Minibinder substitutions against methane monooxygenase regulatory protein B

The target is regulatory protein B of methane monooxygenase from Methylosinus trichosporium. Its site spans strands and neighbouring helices, mixing hydrophobic side chains, accessible backbone and a few charges.

Target sequence: SSAHNAYNAGIMQKTGKAFADEFFAEENQVVHESNAVVLVLMKSDEIDAIIEDIVLKGGKAKNPSIVVEDKAGFWWIKADGAIEIDAAEAGELLGKPFSVYDLLINVSSTVGRAYTLGTKFTITSELMGLDRALTDI

Starting binder, 70 residues: SKQEELDYLELLAKRWTKVLGKLQDYLEELEKRGDEEAKKDAKEVREAIAHQGMHIADVYDRIEEVKKQL

The two are predicted to dock like this:
Amino acid sequence: SSAHNAYNAGIMQKTGKAFADEFFAEENQVVHESNAVVLVLMKSDEIDAIIEDIVLKGGKAKNPSIVVEDKAGFWWIKADGAIEIDAAEAGELLGKPFSVYDLLINVSSTVGRAYTLGTKFTITSELMGLDRALTDI
Amino acid sequence: SKQEELDYLELLAKRWTKVLGKLQDYLEELEKRGDEEAKKDAKEVREAIAHQGMHIADVYDRIEEVKKQL
């Protein structure tokens, strides 16, 4: 496992774009078959609170398709259309400054197009003219 | 500043690489089980690994770009 992880990390550093392009082509077909989006967040006290009060209450009220699954130390947030997390709302919940950059450190995976606008982090199934939304921070 | 952006991107690359390792370990566990629930989860985990790999590659591309601007 550790040797496997080191091998994959080394490959990603040296040839990551080519490796990712191959995997991305296969995943594109899955995205086209549904409007499903996924955001995977690593568990922590802060993320647990965000899941409970922002995603499952506010987010689900706006998008009833949201489902959250607890798998292997991660929260798997699934929805049709979009998942939106407002970092300013998270800061108010947590009682401290919280930005989209703080959220991104906890992101483990995405399915869909990720972008930020102001204090909001969004994963969407829509085809938008956003280049490297995660790297525009 | 560009140095602050670089520091953040390097932290992100390190954290996301560690997360990728945890996902790969989980996939290995699922493949050992082989039941229908494990097969369904394994498909999702493979998709997550692929997307995270792309994000990590984008982060490394951005790191190189920012280094040229220092």

All structures and binding effects here are computed rather than measured, so they may be mistaken. Each mutant is made from the template, meaning the best design so far, and substitutions are always in the binder.

1. Predicted affinity for the mutant with valine 19 to asparagine, arginine 46 to lysine, glutamate 47 to tyrosine and valine 59 to isoleucine goes up. In helix 1, binder Asn19 trades contact with target Phe74 for hydrogen bonds to the Ile105 and Val107 backbone. In helix 2, binder Tyr47 removes a negative charge near target Glu27 and lies against Phe23, Phe24, His32 and Val111. Either could explain the gain. All four substitutions carry forward.

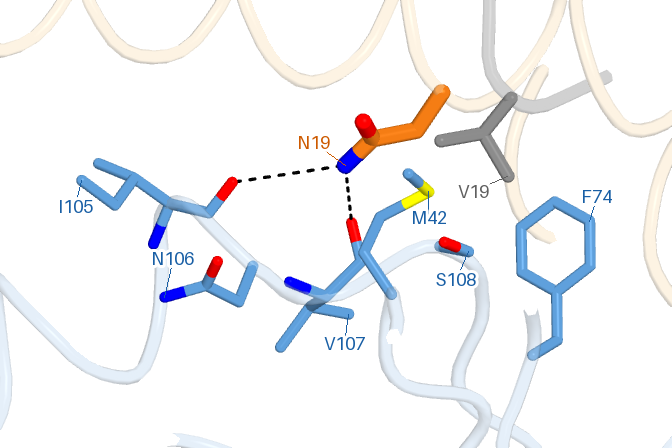
Valine 19 (gray) to asparagine (orange), with target Met42, Phe74, Ile105 and Val107 (blue). Each close-up shows one of several predicted models, with close polar atoms joined by dashes; the text counts only contacts that most of the models share.

2. Following tryptophan 16 to leucine and glutamine 24 to tyrosine, the binder is predicted to bind far less tightly. No reliable complex emerges. Binder Trp16 hydrogen-bonds to the backbone of target Leu104, which a leucine side chain cannot do. Position 24 has no stable contact in the template, so losing tryptophan is the likelier cause.

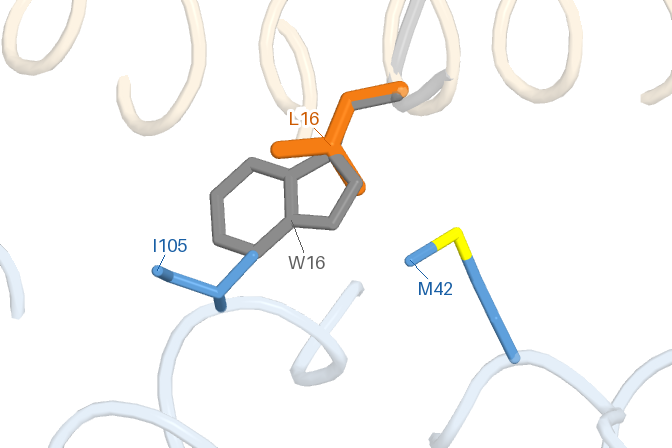
Tryptophan 16 to leucine near target Met42 and Ile105, old binder overlaid on the new pose.

3. Judged against the template, arginine 15 to asparagine, tyrosine 47 to phenylalanine and histidine 55 to aspartate confer greatly improved predicted binding. Positions 15 and 55 keep their target partners, Ile105 and Thr110, while binder Phe47 keeps its hydrophobic neighbours and leaves target His32. Binder Leu11 also reaches target Ile105. These small differences don't explain so large a gain. This becomes the template.

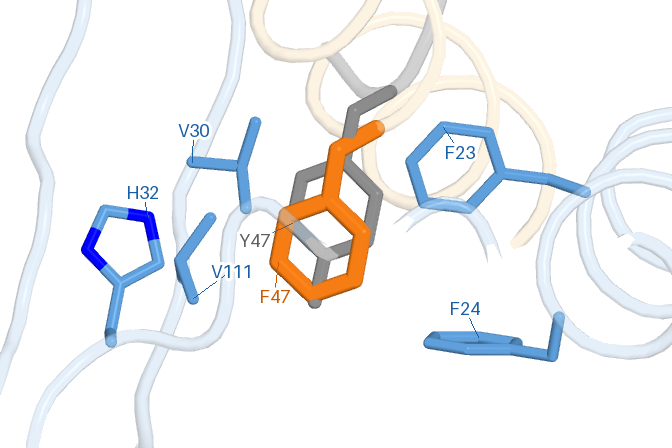
Tyrosine 47 to phenylalanine, with target Phe23, Phe24, His32 and Val111.

4. Predicted affinity for phenylalanine 47 to tyrosine with alanine 48 to leucine stays about the same. The tyrosine regains target His32, and the leucine adds target Val38 while keeping Trp76. Elsewhere, binder Asp41 loses its salt bridge to target Lys71, so gains and losses may cancel. The template stands.

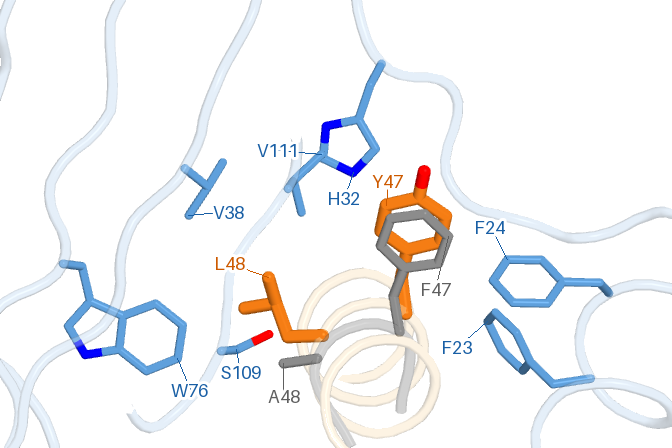
Phenylalanine 47 to tyrosine and alanine 48 to leucine, with target His32, Val38 and Trp76.

5. Following threonine 17 to glutamate, arginine 33 to lysine, aspartate 41 to glutamate and histidine 51 to serine, the binder is expected to bind about as tightly as the template. Binder Glu41 still pairs with target Lys71, and binder Ser51 still bonds to the backbone of target Thr110, suggesting both replacements do the old polar jobs. None is kept.

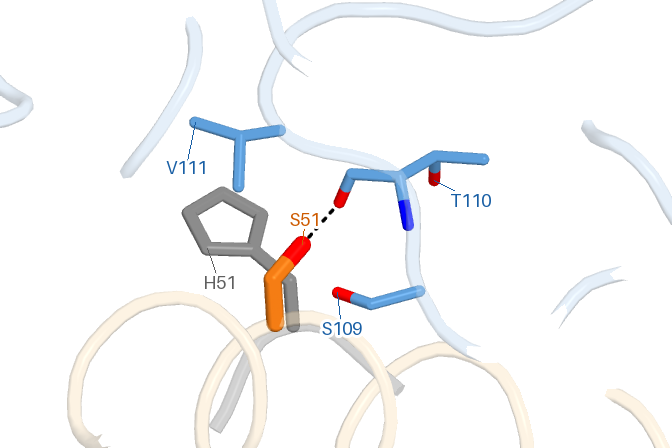
Histidine 51 to serine, with target Ser109, Thr110 and Val111.

6. Against the template, glutamate 10 to isoleucine, leucine 12 to phenylalanine, glutamine 24 to serine and glutamate 44 to aspartate confer sharply diminished predicted binding. The shorter binder Asp44 pairs with target Lys78 but no longer Lys71. Binder Phe12 reaches target Tyr101, yet binder Tyr8, Asn15 and Trp16 all lose packing. Crowding along helix 1 and the lost salt bridge are both plausible causes.

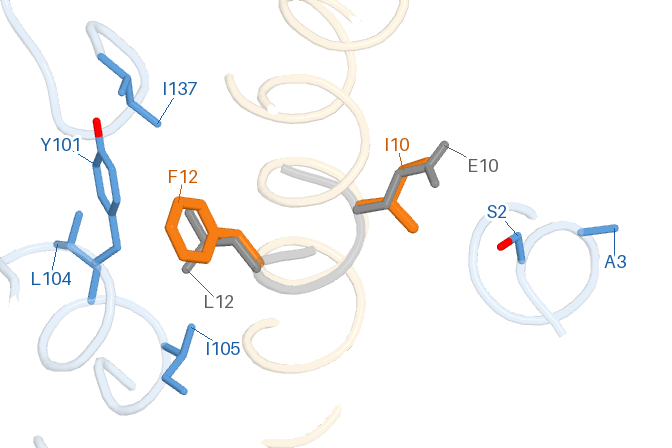
Leucine 12 to phenylalanine and glutamate 10 to isoleucine, with target Ser2, Tyr101, Leu104 and Ile105.

7. Predicted affinity for histidine 51 to lysine with arginine 62 to lysine goes up. The binder repositions, and its Lys51 rests against target Phe19 while hydrogen-bonding to Thr110, a fit for a long chain with a polar tip. Binder Met54 also meets target Phe19, though binder Asp55 loses its hydrogen bond. Position 62 only grazes the target, so 51 probably matters more. Both substitutions enter the template.

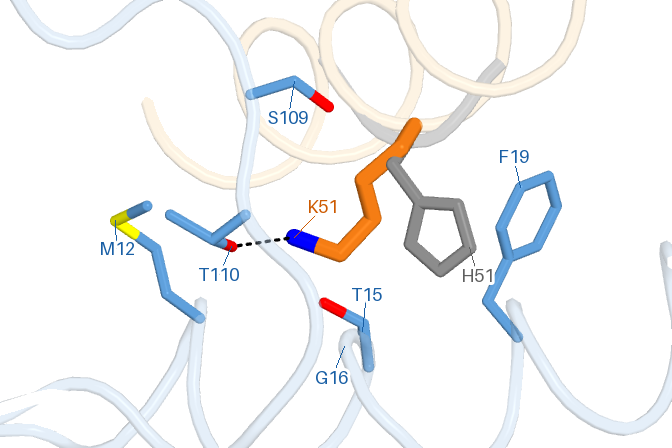
Histidine 51 to lysine near target Phe19 and Thr110, old binder overlaid.

8. Following glutamate 5 to methionine, lysine 46 to isoleucine and lysine 51 to threonine, the binder is predicted to bind less tightly. Position 51 exchanges target Phe19 and Thr110 for Ala9 and Ser109. In the altered pose, binder Phe47 leaves target Phe23 and Phe24, and binder Asn19 loses its bond to target Ile105, which may explain the decline.

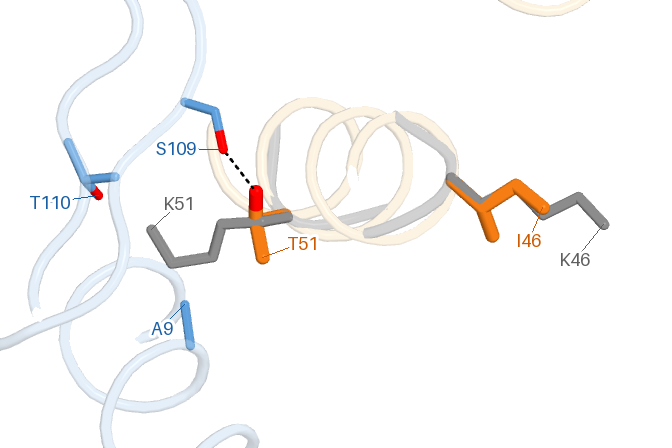
Lysine 51 to threonine and lysine 46 to isoleucine near target Ala9 and Ser109, old binder overlaid.

9. Judged against the template, phenylalanine 47 to valine and lysine 51 to phenylalanine confer essentially no change in predicted binding. Both new side chains touch target Phe23 and Val111 as the binder shifts, so the ring at 51 may compensate for the one removed at 47. Neither is kept.

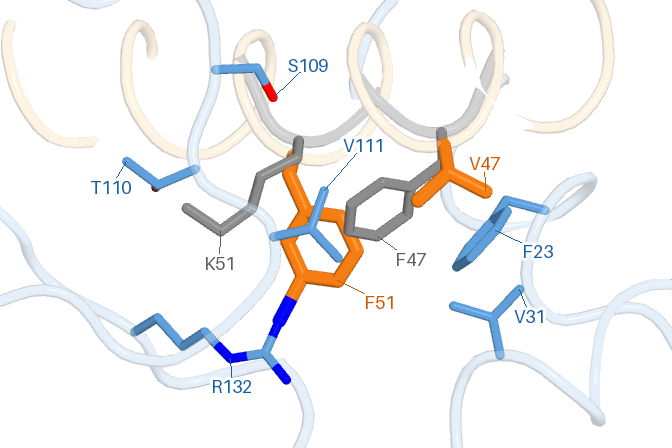
Phenylalanine 47 to valine and lysine 51 to phenylalanine near target Phe23 and Val111, old binder overlaid.

10. Predicted affinity for leucine 9 to tryptophan, leucine 11 to isoleucine and lysine 22 to tryptophan goes down. Binder Trp22 meets the same target residues as lysine, Met42 and Phe74, while positions 9 and 11 leave target Ala6 and Ile105. The added bulk may drive the accompanying shift, which costs binder Gln52 its bond to the backbone of target Val107.

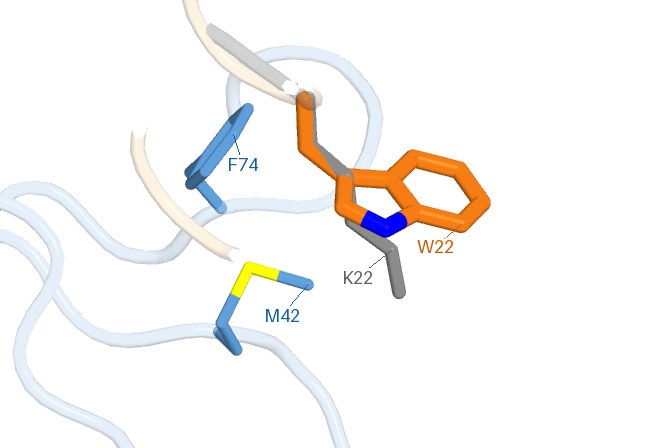
Lysine 22 to tryptophan near target Met42 and Phe74, old binder overlaid.

11. Following glutamate 5 to methionine, tyrosine 8 to phenylalanine, leucine 23 to methionine and phenylalanine 47 to methionine, modelled binding is about as tight as before. Without a hydroxyl, binder Phe8 touches target Tyr101 but forms no hydrogen bond, and position 47 loses stable contact. New packing, including binder Met5 against target Ala3 and Ala6, may compensate. The template stays.

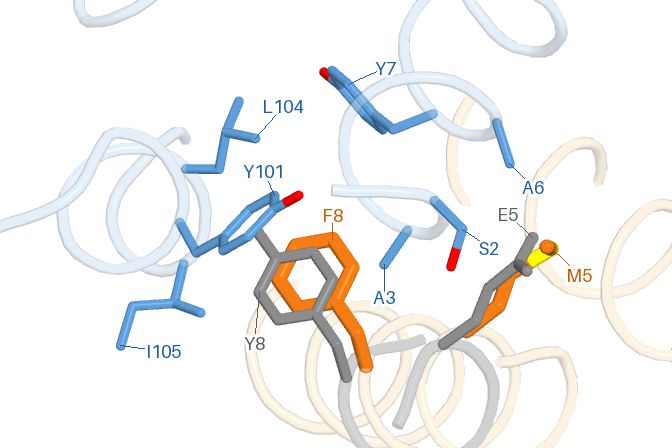
Tyrosine 8 to phenylalanine and glutamate 5 to methionine, with target Ala3, Ala6 and Tyr101.

12. Against the template, tryptophan 16 to leucine, phenylalanine 47 to lysine, alanine 48 to serine and lysine 51 to leucine confer greatly diminished predicted binding. The binder cannot be placed reliably, as in mutant 2, which shares the tryptophan replacement. Putting a charge where binder Phe47 meets the target's aromatic patch could add to the damage.

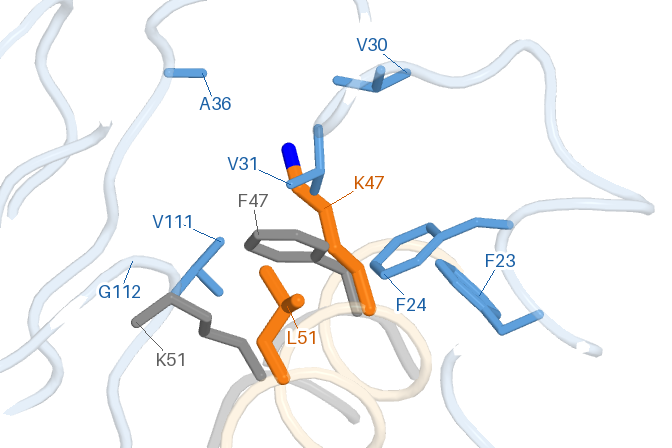
Phenylalanine 47 to lysine and lysine 51 to leucine near target Phe23, Phe24 and Val111, old binder overlaid.

13. Predicted affinity for asparagine 19 to valine with lysine 43 to alanine drops steeply. Valine still touches target Met42 and Ser108 but cannot make the amide's hydrogen bonds to Ile105, Val107 and Ser108. Alanine gives up target Phe24 and a salt bridge to Glu27. Both losses may contribute.

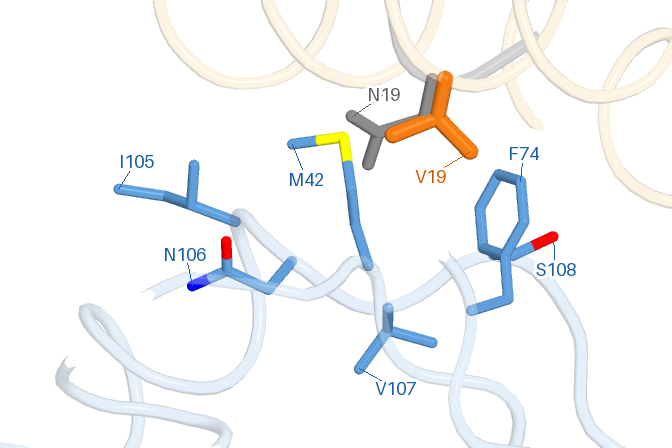
Asparagine 19 to valine, with target Met42, Ile105, Val107 and Ser108.

14. Following asparagine 19 to leucine and alanine 50 to leucine, the binder is expected to bind less tightly. Binder Leu19 is close to asparagine in size but loses its hydrogen bonds, suggesting that shape alone is insufficient. Binder Leu50 leaves target Phe19 and only brushes Phe23.

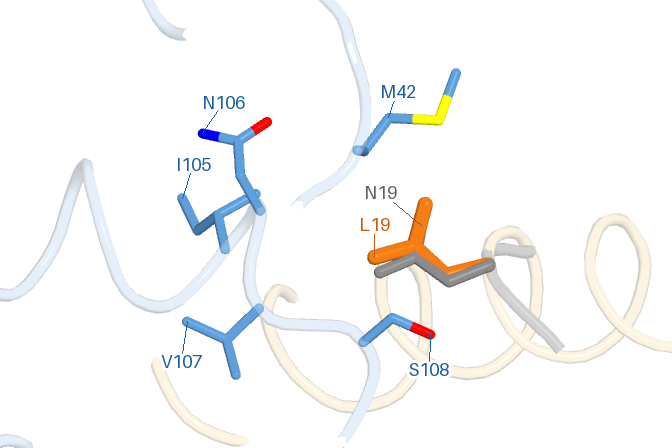
Asparagine 19 to leucine, with target Met42, Asn106 and Ser108.

15. Judged against the template, asparagine 19 to alanine and lysine 51 to leucine confer much weaker predicted binding. Position 19 again loses its hydrogen bonds, and position 51 swaps target Phe19 and Thr110 for Val111 as the binder moves. The nonpolar contacts apparently fail to replace the polar ones.

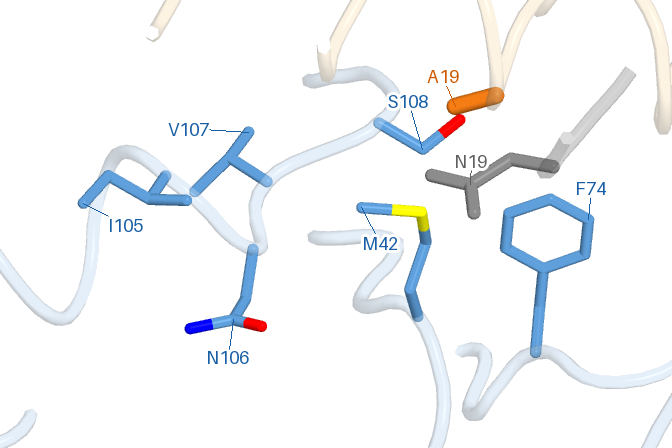
Asparagine 19 to alanine, with target Met42, Phe74 and Ser108.

16. Predicted affinity for alanine 50 to lysine with aspartate 58 to lysine stays about the same. Position 50 leaves target Phe19, while the previously free position 58 reaches target Phe23. The binder shifts and its Asn19 and Phe47 shed some interactions, so the contacts don't readily explain the tie. Neither substitution is kept.

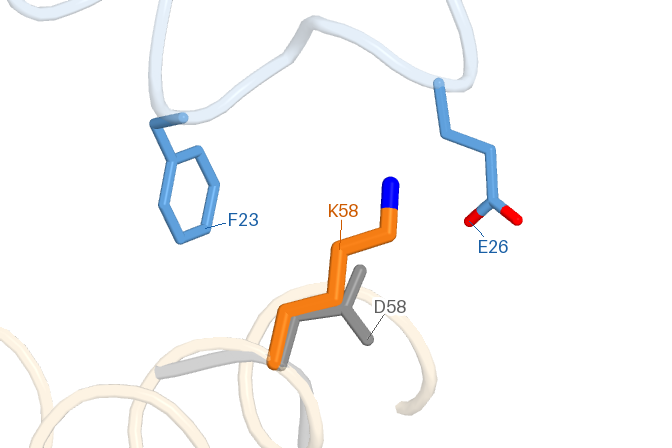
Aspartate 58 to lysine near target Phe23 and Glu26, old binder overlaid.

The best design is mutant 7, which builds on mutants 1 and 3. Its interface is modelled with confidence, and its predicted binding is far better than the starting binder's.

Final sequence: SKQEELDYLELLAKNWTKNLGKLQDYLEELEKRGDEEAKKDAKEVKFAIAKQGMDIADIYDKIEEVKKQL

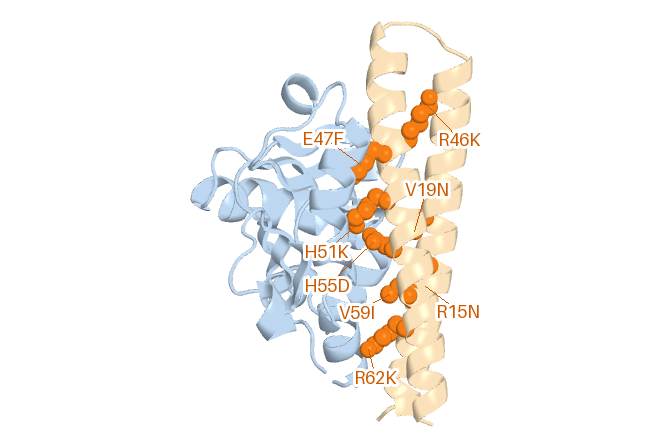
The final complex, with target pale blue, binder pale orange and side chains that differ from the start as orange spheres.

On binder helix 1, the predictions favor side chains that hydrogen-bond to the target backbone from Leu104 to Val107: tryptophan at 16 and asparagine at 19. Every mutant with an aliphatic replacement at either position fares worse, although none changes them in isolation. Mutants adding large aromatics at 12, or at 9 and 22, also lose ground.

On helix 2, they favor an uncharged, largely hydrophobic residue at 47, facing target Phe23, Phe24 and Val111. Phenylalanine serves well, though tyrosine, valine and methionine are tolerated alongside other changes. Lysine at 51 offers both packing and a hydrogen bond, but is not the only workable choice. Keep binder Lys43 opposite target Glu27, and acidic residues at 41 and 44 opposite target Lys71, preferably with glutamate's reach at 44. Avoid trading these polar interactions for hydrophobic bulk.